Student: The target is a cupin, with this sequence: MDFPFLEEKVGNRLFLREFRENVDSDELIWHQDREDRIVTVVEANGWKLQMDNELPVLLKEGSVYSIPAYVYHRVIKGFGRLLVQVEKKT

The starting binder is a nanobody: QVKLEESGGGSVQAGGSLRLSCAASGHIRSTNTIGWFRQVPGKEREGVARILLAVRTTWYADSVRDRFTISQDNAKNTVYLQMNSLKLEDTAIYYCTLSRSWFAGDADDILVWGQGTQVTVSS

Co-folded model of the target and the binder:
Amino acid sequence: MDFPFLEEKVGNRLFLREFRENVDSDELIWHQDREDRIVTVVEANGWKLQMDNELPVLLKEGSVYSIPAYVYHRVIKGFGRLLVQVEKKT
Amino acid sequence: QVKLEESGGGSVQAGGSLRLSCAASGHIRSTNTIGWFRQVPGKEREGVARILLAVRTTWYADSVRDRFTISQDNAKNTVYLQMNSLKLEDTAIYYCTLSRSWFAGDADDILVWGQGTQVTVSS
């Protein structure tokens, strides 16, 4: 199954991830991860992050977001691509 | 319109060092990737190193990893390639490049090319 993003490991536990401008919003599903993540937004225009039982928040370029392990979350499509750097914590 | 100008090329003995500079004129977005490609005559251009400006994340070709370092000086709108422990096979024309996409590693994805600077490594 193809993921809705391109991803490249760029260091120890460090990844760059790009959601394409033309990604299908139906592929941006609720999911959880097995480790904590620190997400730094490199490029975003109108993209949002929604944590379980919370309202969506606008992803701002240069800002950092924490996503705890085992918490359901999703991204909501905006304009252009979404480019993030993801650090996976233990 | 962005223009890229390389400098710092030249001749050096194997094992030596050189530092290439890439000065950018015009508007560079922090979401851009600046990098270096090199070309040996008769071969295709190959990626050497790149840096994503917003987060200063770097990538290196396996052939240069641990010998070359890419860095930036925001105050001077300049990106550097420090080349240490140079080998004969590093002889090439080095091009500074600008790309919108980190994931576009092929020469065909480059938006702007510098004019190139010759690096010659001799024994």

Numbering sequentially along each chain, how does it sit?

Tutor: It lies mainly across the target's strands. In CDR3, F103 rests on target L6, E7, E8, L16, R17 and E18, while W102 hydrogen-bonds to E8. From CDR2, L52, V55 and T57 cover a greasy patch of target V10, L16 and V42, and R50 forms a salt bridge with E8. CDR1's T31 meets target V42 and E43. All structures and binding effects here are computed, not measured, however plausible they seem.

Student: Call the best design so far the template. Would V55→L + T58→L + S101→R + F103→E bind less well than it?

Tutor: Yes, it is predicted to bind less well, and no reliable pose emerges. Binder F103→E puts a negative charge where a ring lay among target E7, E8 and E18. Repulsion is plausible, though the other mutations may contribute.

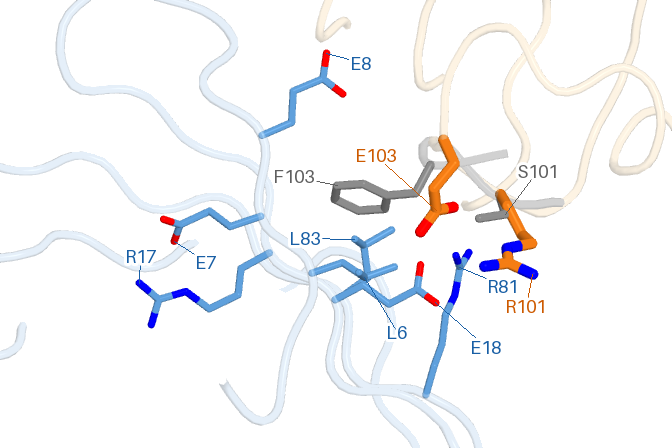
F103→E and S101→R overlaid on the earlier pose near target E8, E18 and R81, with old side chains gray, new ones orange and target residues blue. The close-ups each come from a single predicted structure, whose polar contacts are dashed; the description keeps to bonds found in a majority of the models.

Student: Where does N32→R + S101→Y + G105→Q stand relative to the template?

Tutor: Ahead, by prediction, so it becomes the template. Binder S101 only grazed target E18 and R81, whereas Y101 lies against E18, R20 and R81 and hydrogen-bonds to E21's backbone. Q105 brushes target L6 and R20, and R32 has no lasting contact. The added coverage probably helps, although binder T57 loses a hydrogen bond to Q85.

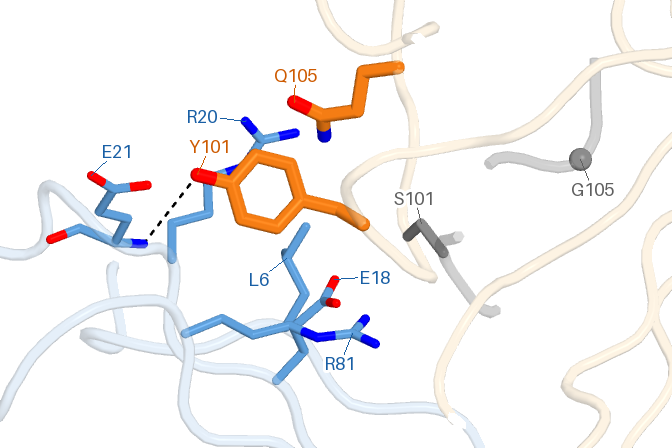
S101→Y and G105→Q beside target L6, E18, R20, E21 and R81.

Student: Would ordering A54→V + R100→L + D109→N give me a better binder?

Tutor: No, a far worse one is expected, with no dependable pose. Binder A54 and R100 touched the target lightly, but D109 formed a salt bridge with target R20. Neutral asparagine cannot keep that charge pairing, which may be part of the cost.

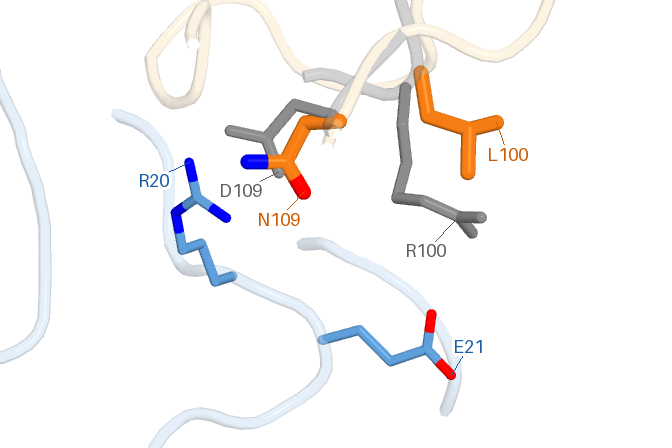
R100→L and D109→N overlaid on the earlier pose near target R20 and E21.

Student: Claim: V55→L + T57→V and the template bind about equally. True or false?

Tutor: False; this candidate is predicted to bind better, and we keep both mutations. In CDR2, the longer L55 reaches target V42 as well as Q85. V57 stays on target V10, trading threonine's hydroxyl for a methyl. Both changes seem suited to a nonpolar patch.

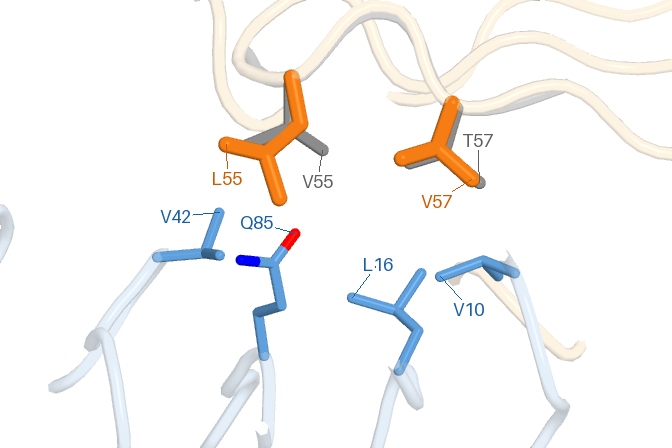
V55→L and T57→V with target V10, L16, V42 and Q85.

Student: Would R100→E + Y101→G bind less well than the template?

Tutor: Yes, far less well in the prediction. Binder E100 keeps the backbone hydrogen bond to target R81 but loses arginine's salt bridge with E21, and G101 gives up nearly all the tyrosine's contacts. Binder W102 and F103 also lose backbone bonds to target E18, suggesting that a flexible glycine loosens the loop.

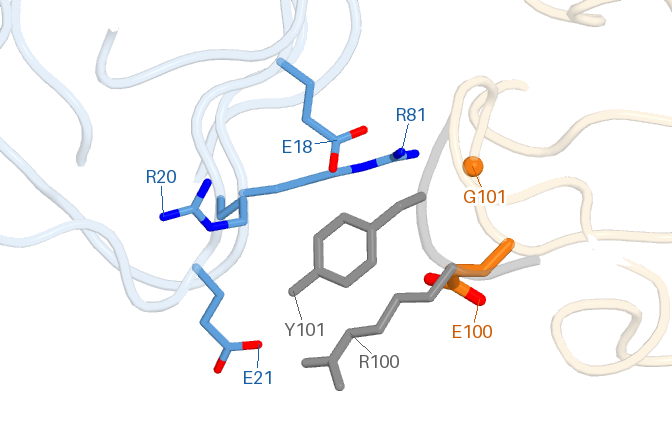
Y101→G and R100→E near target E18, R20, E21 and R81.

Student: Where does Y101→S + W102→R stand?

Tutor: Far behind in predicted binding, and its placement is uncertain. Binder W102 both hydrogen-bonded to target E8 and covered L16. Arginine might pair with E8 but is probably a poor cover for leucine, and serine shrinks the neighbouring contact too.

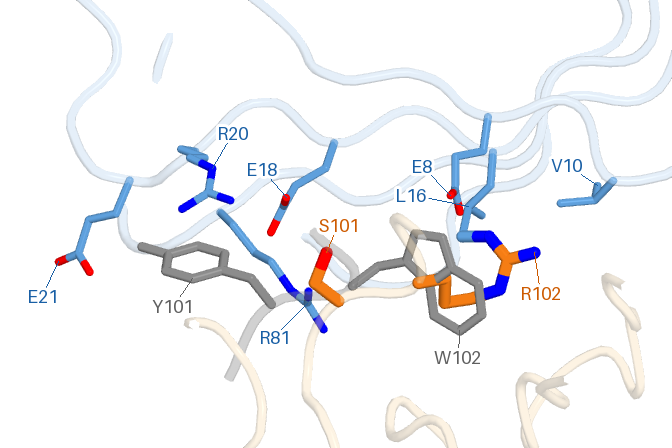
W102→R and Y101→S with target E8, L16, E18 and R20.

Student: Would ordering F103→L + D109→R get me a better binder?

Tutor: No, the prediction is a much worse binder without a trustworthy pose. Leucine replaces the ring lying on target L6, E7, E8 and E18, while R109 puts a positive charge where aspartate paired with target R20. Either could hurt.

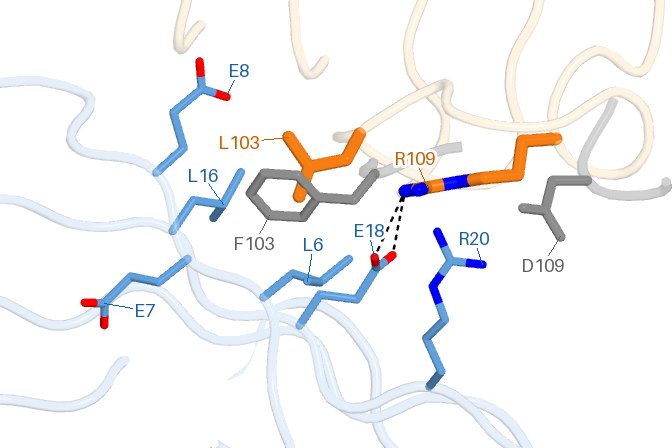
F103→L and D109→R with target L6, E8, E18 and R20.

Student: True or false: R29→I + R100→K + Y101→I + D109→E binds about as well as the template?

Tutor: False; it is modelled as far worse, with no clear pose. Isoleucine cannot make binder R29's salt bridge to target E43 or Y101's hydrogen bond to E21's backbone. K100 and E109 keep their charges but alter their reach. The blame cannot be divided.

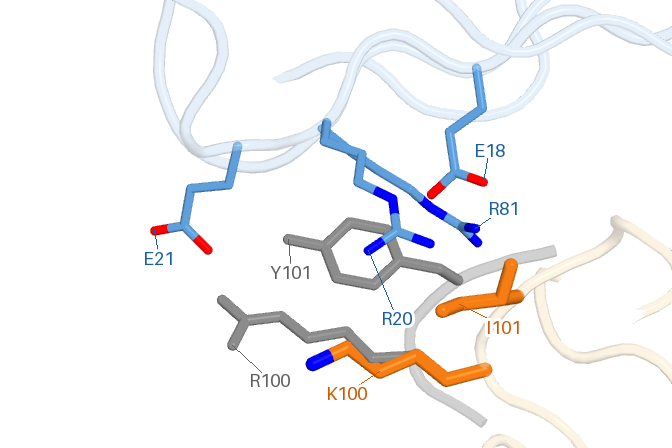
Y101→I and R100→K near target E18, R20, E21 and R81.

Student: Would R29→S + Y101→S + W102→F + Q105→A bind less well?

Tutor: Yes, much less well, as computed. Binder S29 and A105 lose their holds on target E43 and R20, and S101 manages only a hydrogen bond to E18. F102 still covers target L16, but its ring has no donor for E8. Binder D109's salt bridge also disappears, so the polar network seems to unravel.

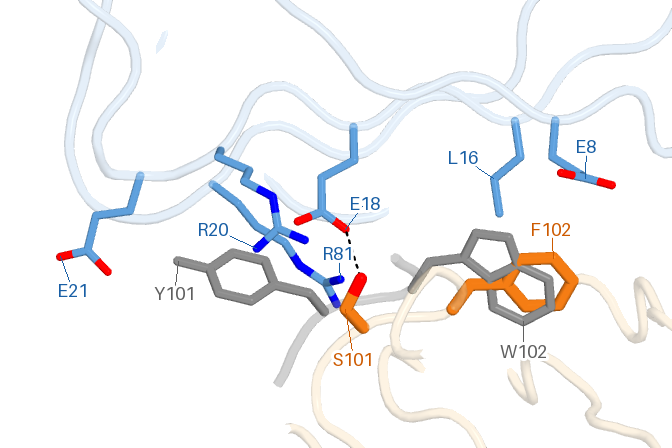
W102→F and Y101→S beside target E8, L16, E18 and R20.

Student: Where does T31→S + L52→F + L55→R rank against the template?

Tutor: Far behind, by prediction, with no settled pose. Binder T31 lay on target V42 and E43, L52 on L16 and L83, and L55 on V42 and Q85. Removing a methyl, adding a bulky ring and introducing a charge could each upset that largely nonpolar fit.

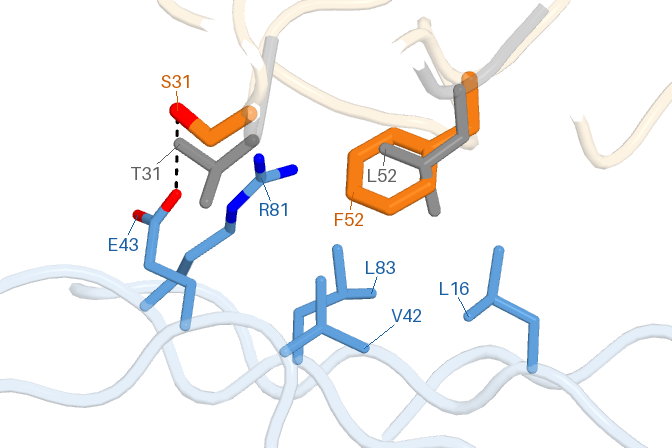
T31→S and L52→F near target L16, V42, E43 and L83.

Student: Would ordering L55→M + W59→Y give me something better?

Tutor: No, a far worse binder is expected. Binder M55 keeps target Q85 but loses V42, while Y59 skims E8 just as tryptophan did. These modest contact changes do not explain so large a drop.

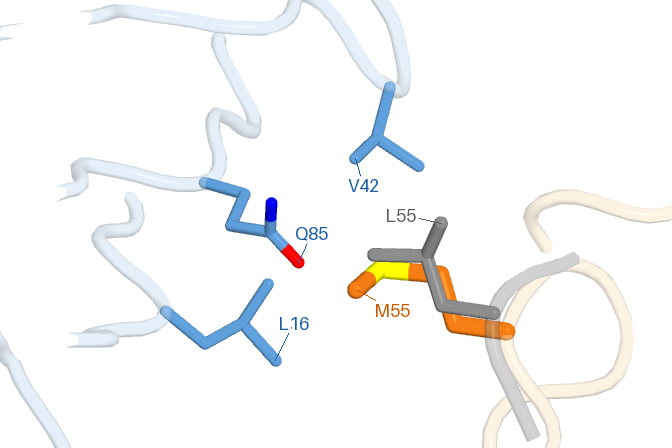
L55→M with target L16, V42 and Q85.

Student: Claim: R100→Y + A104→I + D106→S is level with the template. True or false?

Tutor: False; it is predicted to bind better and becomes the template. Binder Y100 gives up the salt bridge with target E21, but lies against R81 and adds a hydrogen bond to its backbone. A ring may suit that arginine better than another positive charge. Binder R32 now pairs with target E43, despite nearing R81. I104 and S106 make no lasting contact, though indirect effects are possible.

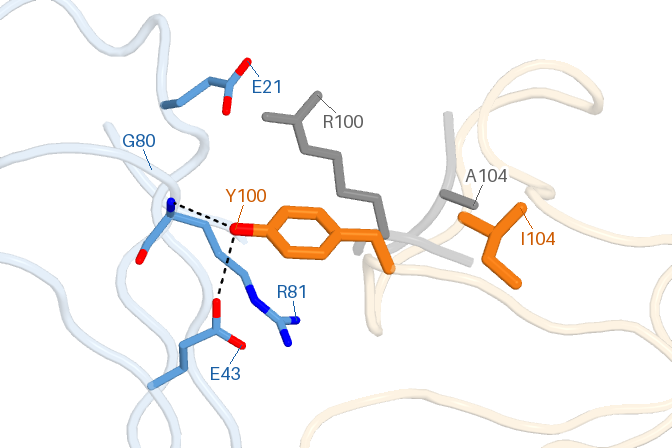
R100→Y and A104→I with target E21, E43, G80 and R81.

Student: Would L55→S + V57→L bind less well than the template?

Tutor: Yes, less well according to the prediction. Binder L57 reaches target L16 as well as V10, but little S55 lets go of V42 and Q85. The loss apparently outweighs the gain.

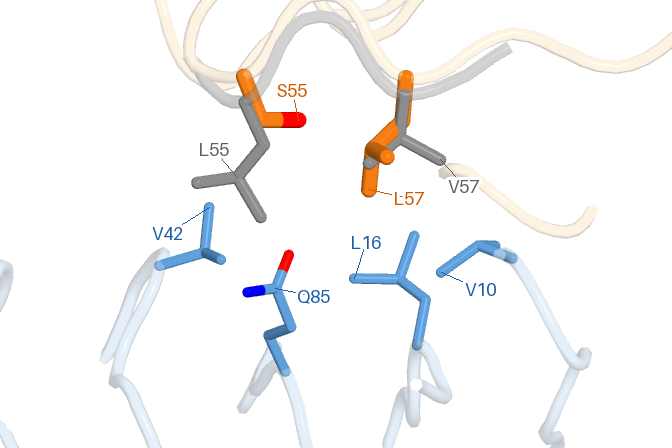
V57→L and L55→S near target V10, L16, V42 and Q85.

Student: Where does Y101→D + F103→S stand?

Tutor: Far behind in computed binding. Binder D101 gains a salt bridge with target R20 but sits close to the equally negative E18. S103 keeps the backbone bonds and hydrogen-bonds to E18, yet no longer covers E7 or E8. Repulsion and lost packing probably cost more than the new bonds supply.

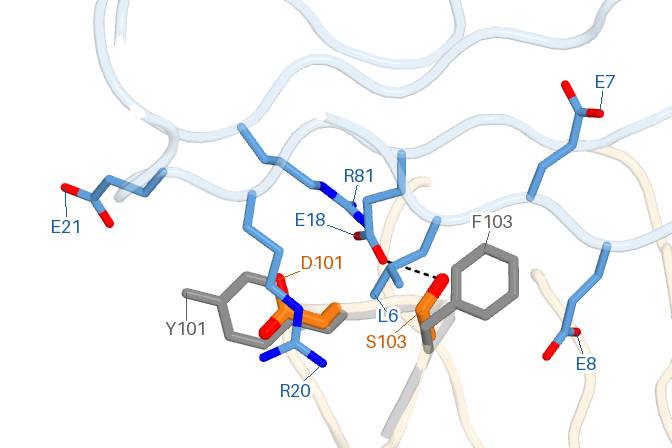
F103→S and Y101→D among target L6, E7, E8, E18 and R20.

Student: Would ordering Y101→N + W102→Y + A107→E + D108→S give me a better binder?

Tutor: Yes, a better one is predicted, and it is the new template. Binder N101 leaves target R20 and R81 but packs against E18 and hydrogen-bonds to it, without aspartate's charge. Y102 keeps the hydrogen bond to target E8 and the cover on L16, and now rests on E8 too. E107 and S108 stay clear of the target, and binder W59 loses a bond to E8. The fit to the glutamates may explain the gain, but no mutation is tested alone.

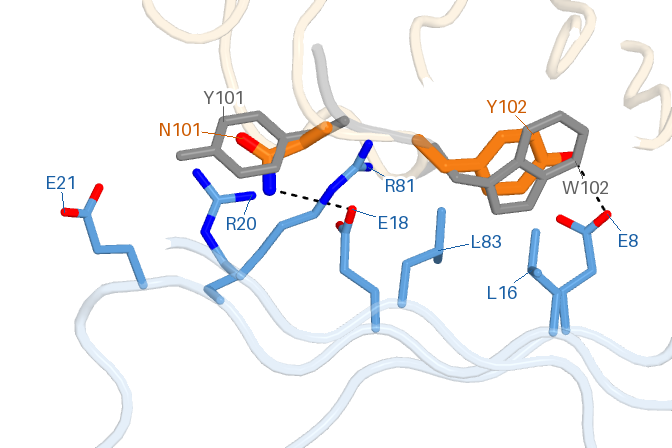
W102→Y and Y101→N beside target E8, L16 and E18.

Student: True or false: R29→Y + L52→M + D109→N binds about as well as the template?

Tutor: False; it is expected to bind far worse, and the pose is unreliable. The mutations remove the charges with which binder R29 held target E61 and D109 held R20, and reshape the side chain on L16 and L83. The lost salt bridges are reasonable suspects.

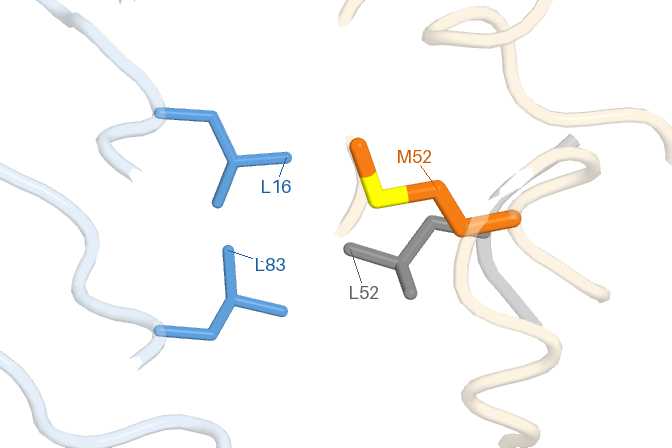
L52→M with target L16 and L83.

Student: Would L55→M + F103→L bind less well?

Tutor: Yes, far less well, as modelled. Binder M55 lies on target V42 and Q85, which leucine only brushes in this template. L103 keeps the backbone bonds and the packing on L6, E7 and E8, but no longer rests on E18. That may matter, though the contacts hardly account for the size of the drop.

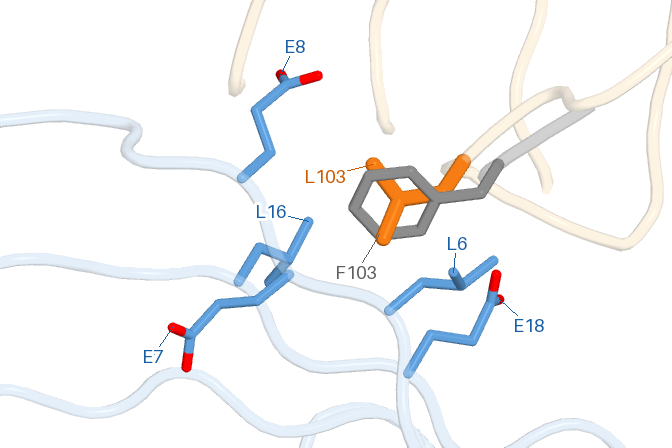
F103→L beside target L6, E7, E8, L16 and E18.

Student: Which design is best overall?

Tutor: The template that took on Y101→N + W102→Y + A107→E + D108→S. It has a confidently modelled interface and is predicted to bind far better than the start. Its sequence is: QVKLEESGGGSVQAGGSLRLSCAASGHIRSTRTIGWFRQVPGKEREGVARILLALRVTWYADSVRDRFTISQDNAKNTVYLQMNSLKLEDTAIYYCTLSYNYFIQSESDILVWGQGTQVTVSS

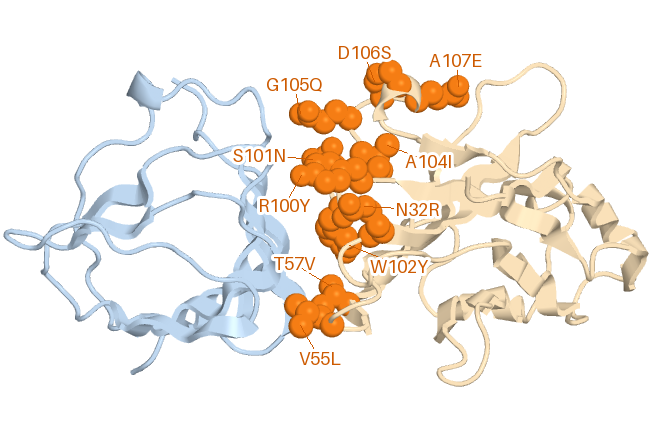
The final complex, with the target pale blue, the binder pale orange and side chains that differ from the start as orange spheres.

Student: So what does this target want from a binder?

Tutor: The predictions favor a CDR3 with aromatic rings and hydrogen-bond donors. That means Y100 against target R81, a neutral residue such as N101 at E18, a ring at 102 that covers L16 and donates to E8, and F103 across L6, E7, E8 and E18. In CDR2 they favor aliphatic side chains: L52 on target L16 and L83, V57 on V10, and L55 near V42.

Around these, the favored design pairs binder R29 with target E61, T31 and R32 with E43, R50 with E8, and Q105 and D109 with R20. Since mutations always come in groups, each preference is an inference. With that caution, the predictions argue against acids at binder 101 or 103, losing the ring at 103, replacing D109, and serine, arginine or methionine at 55.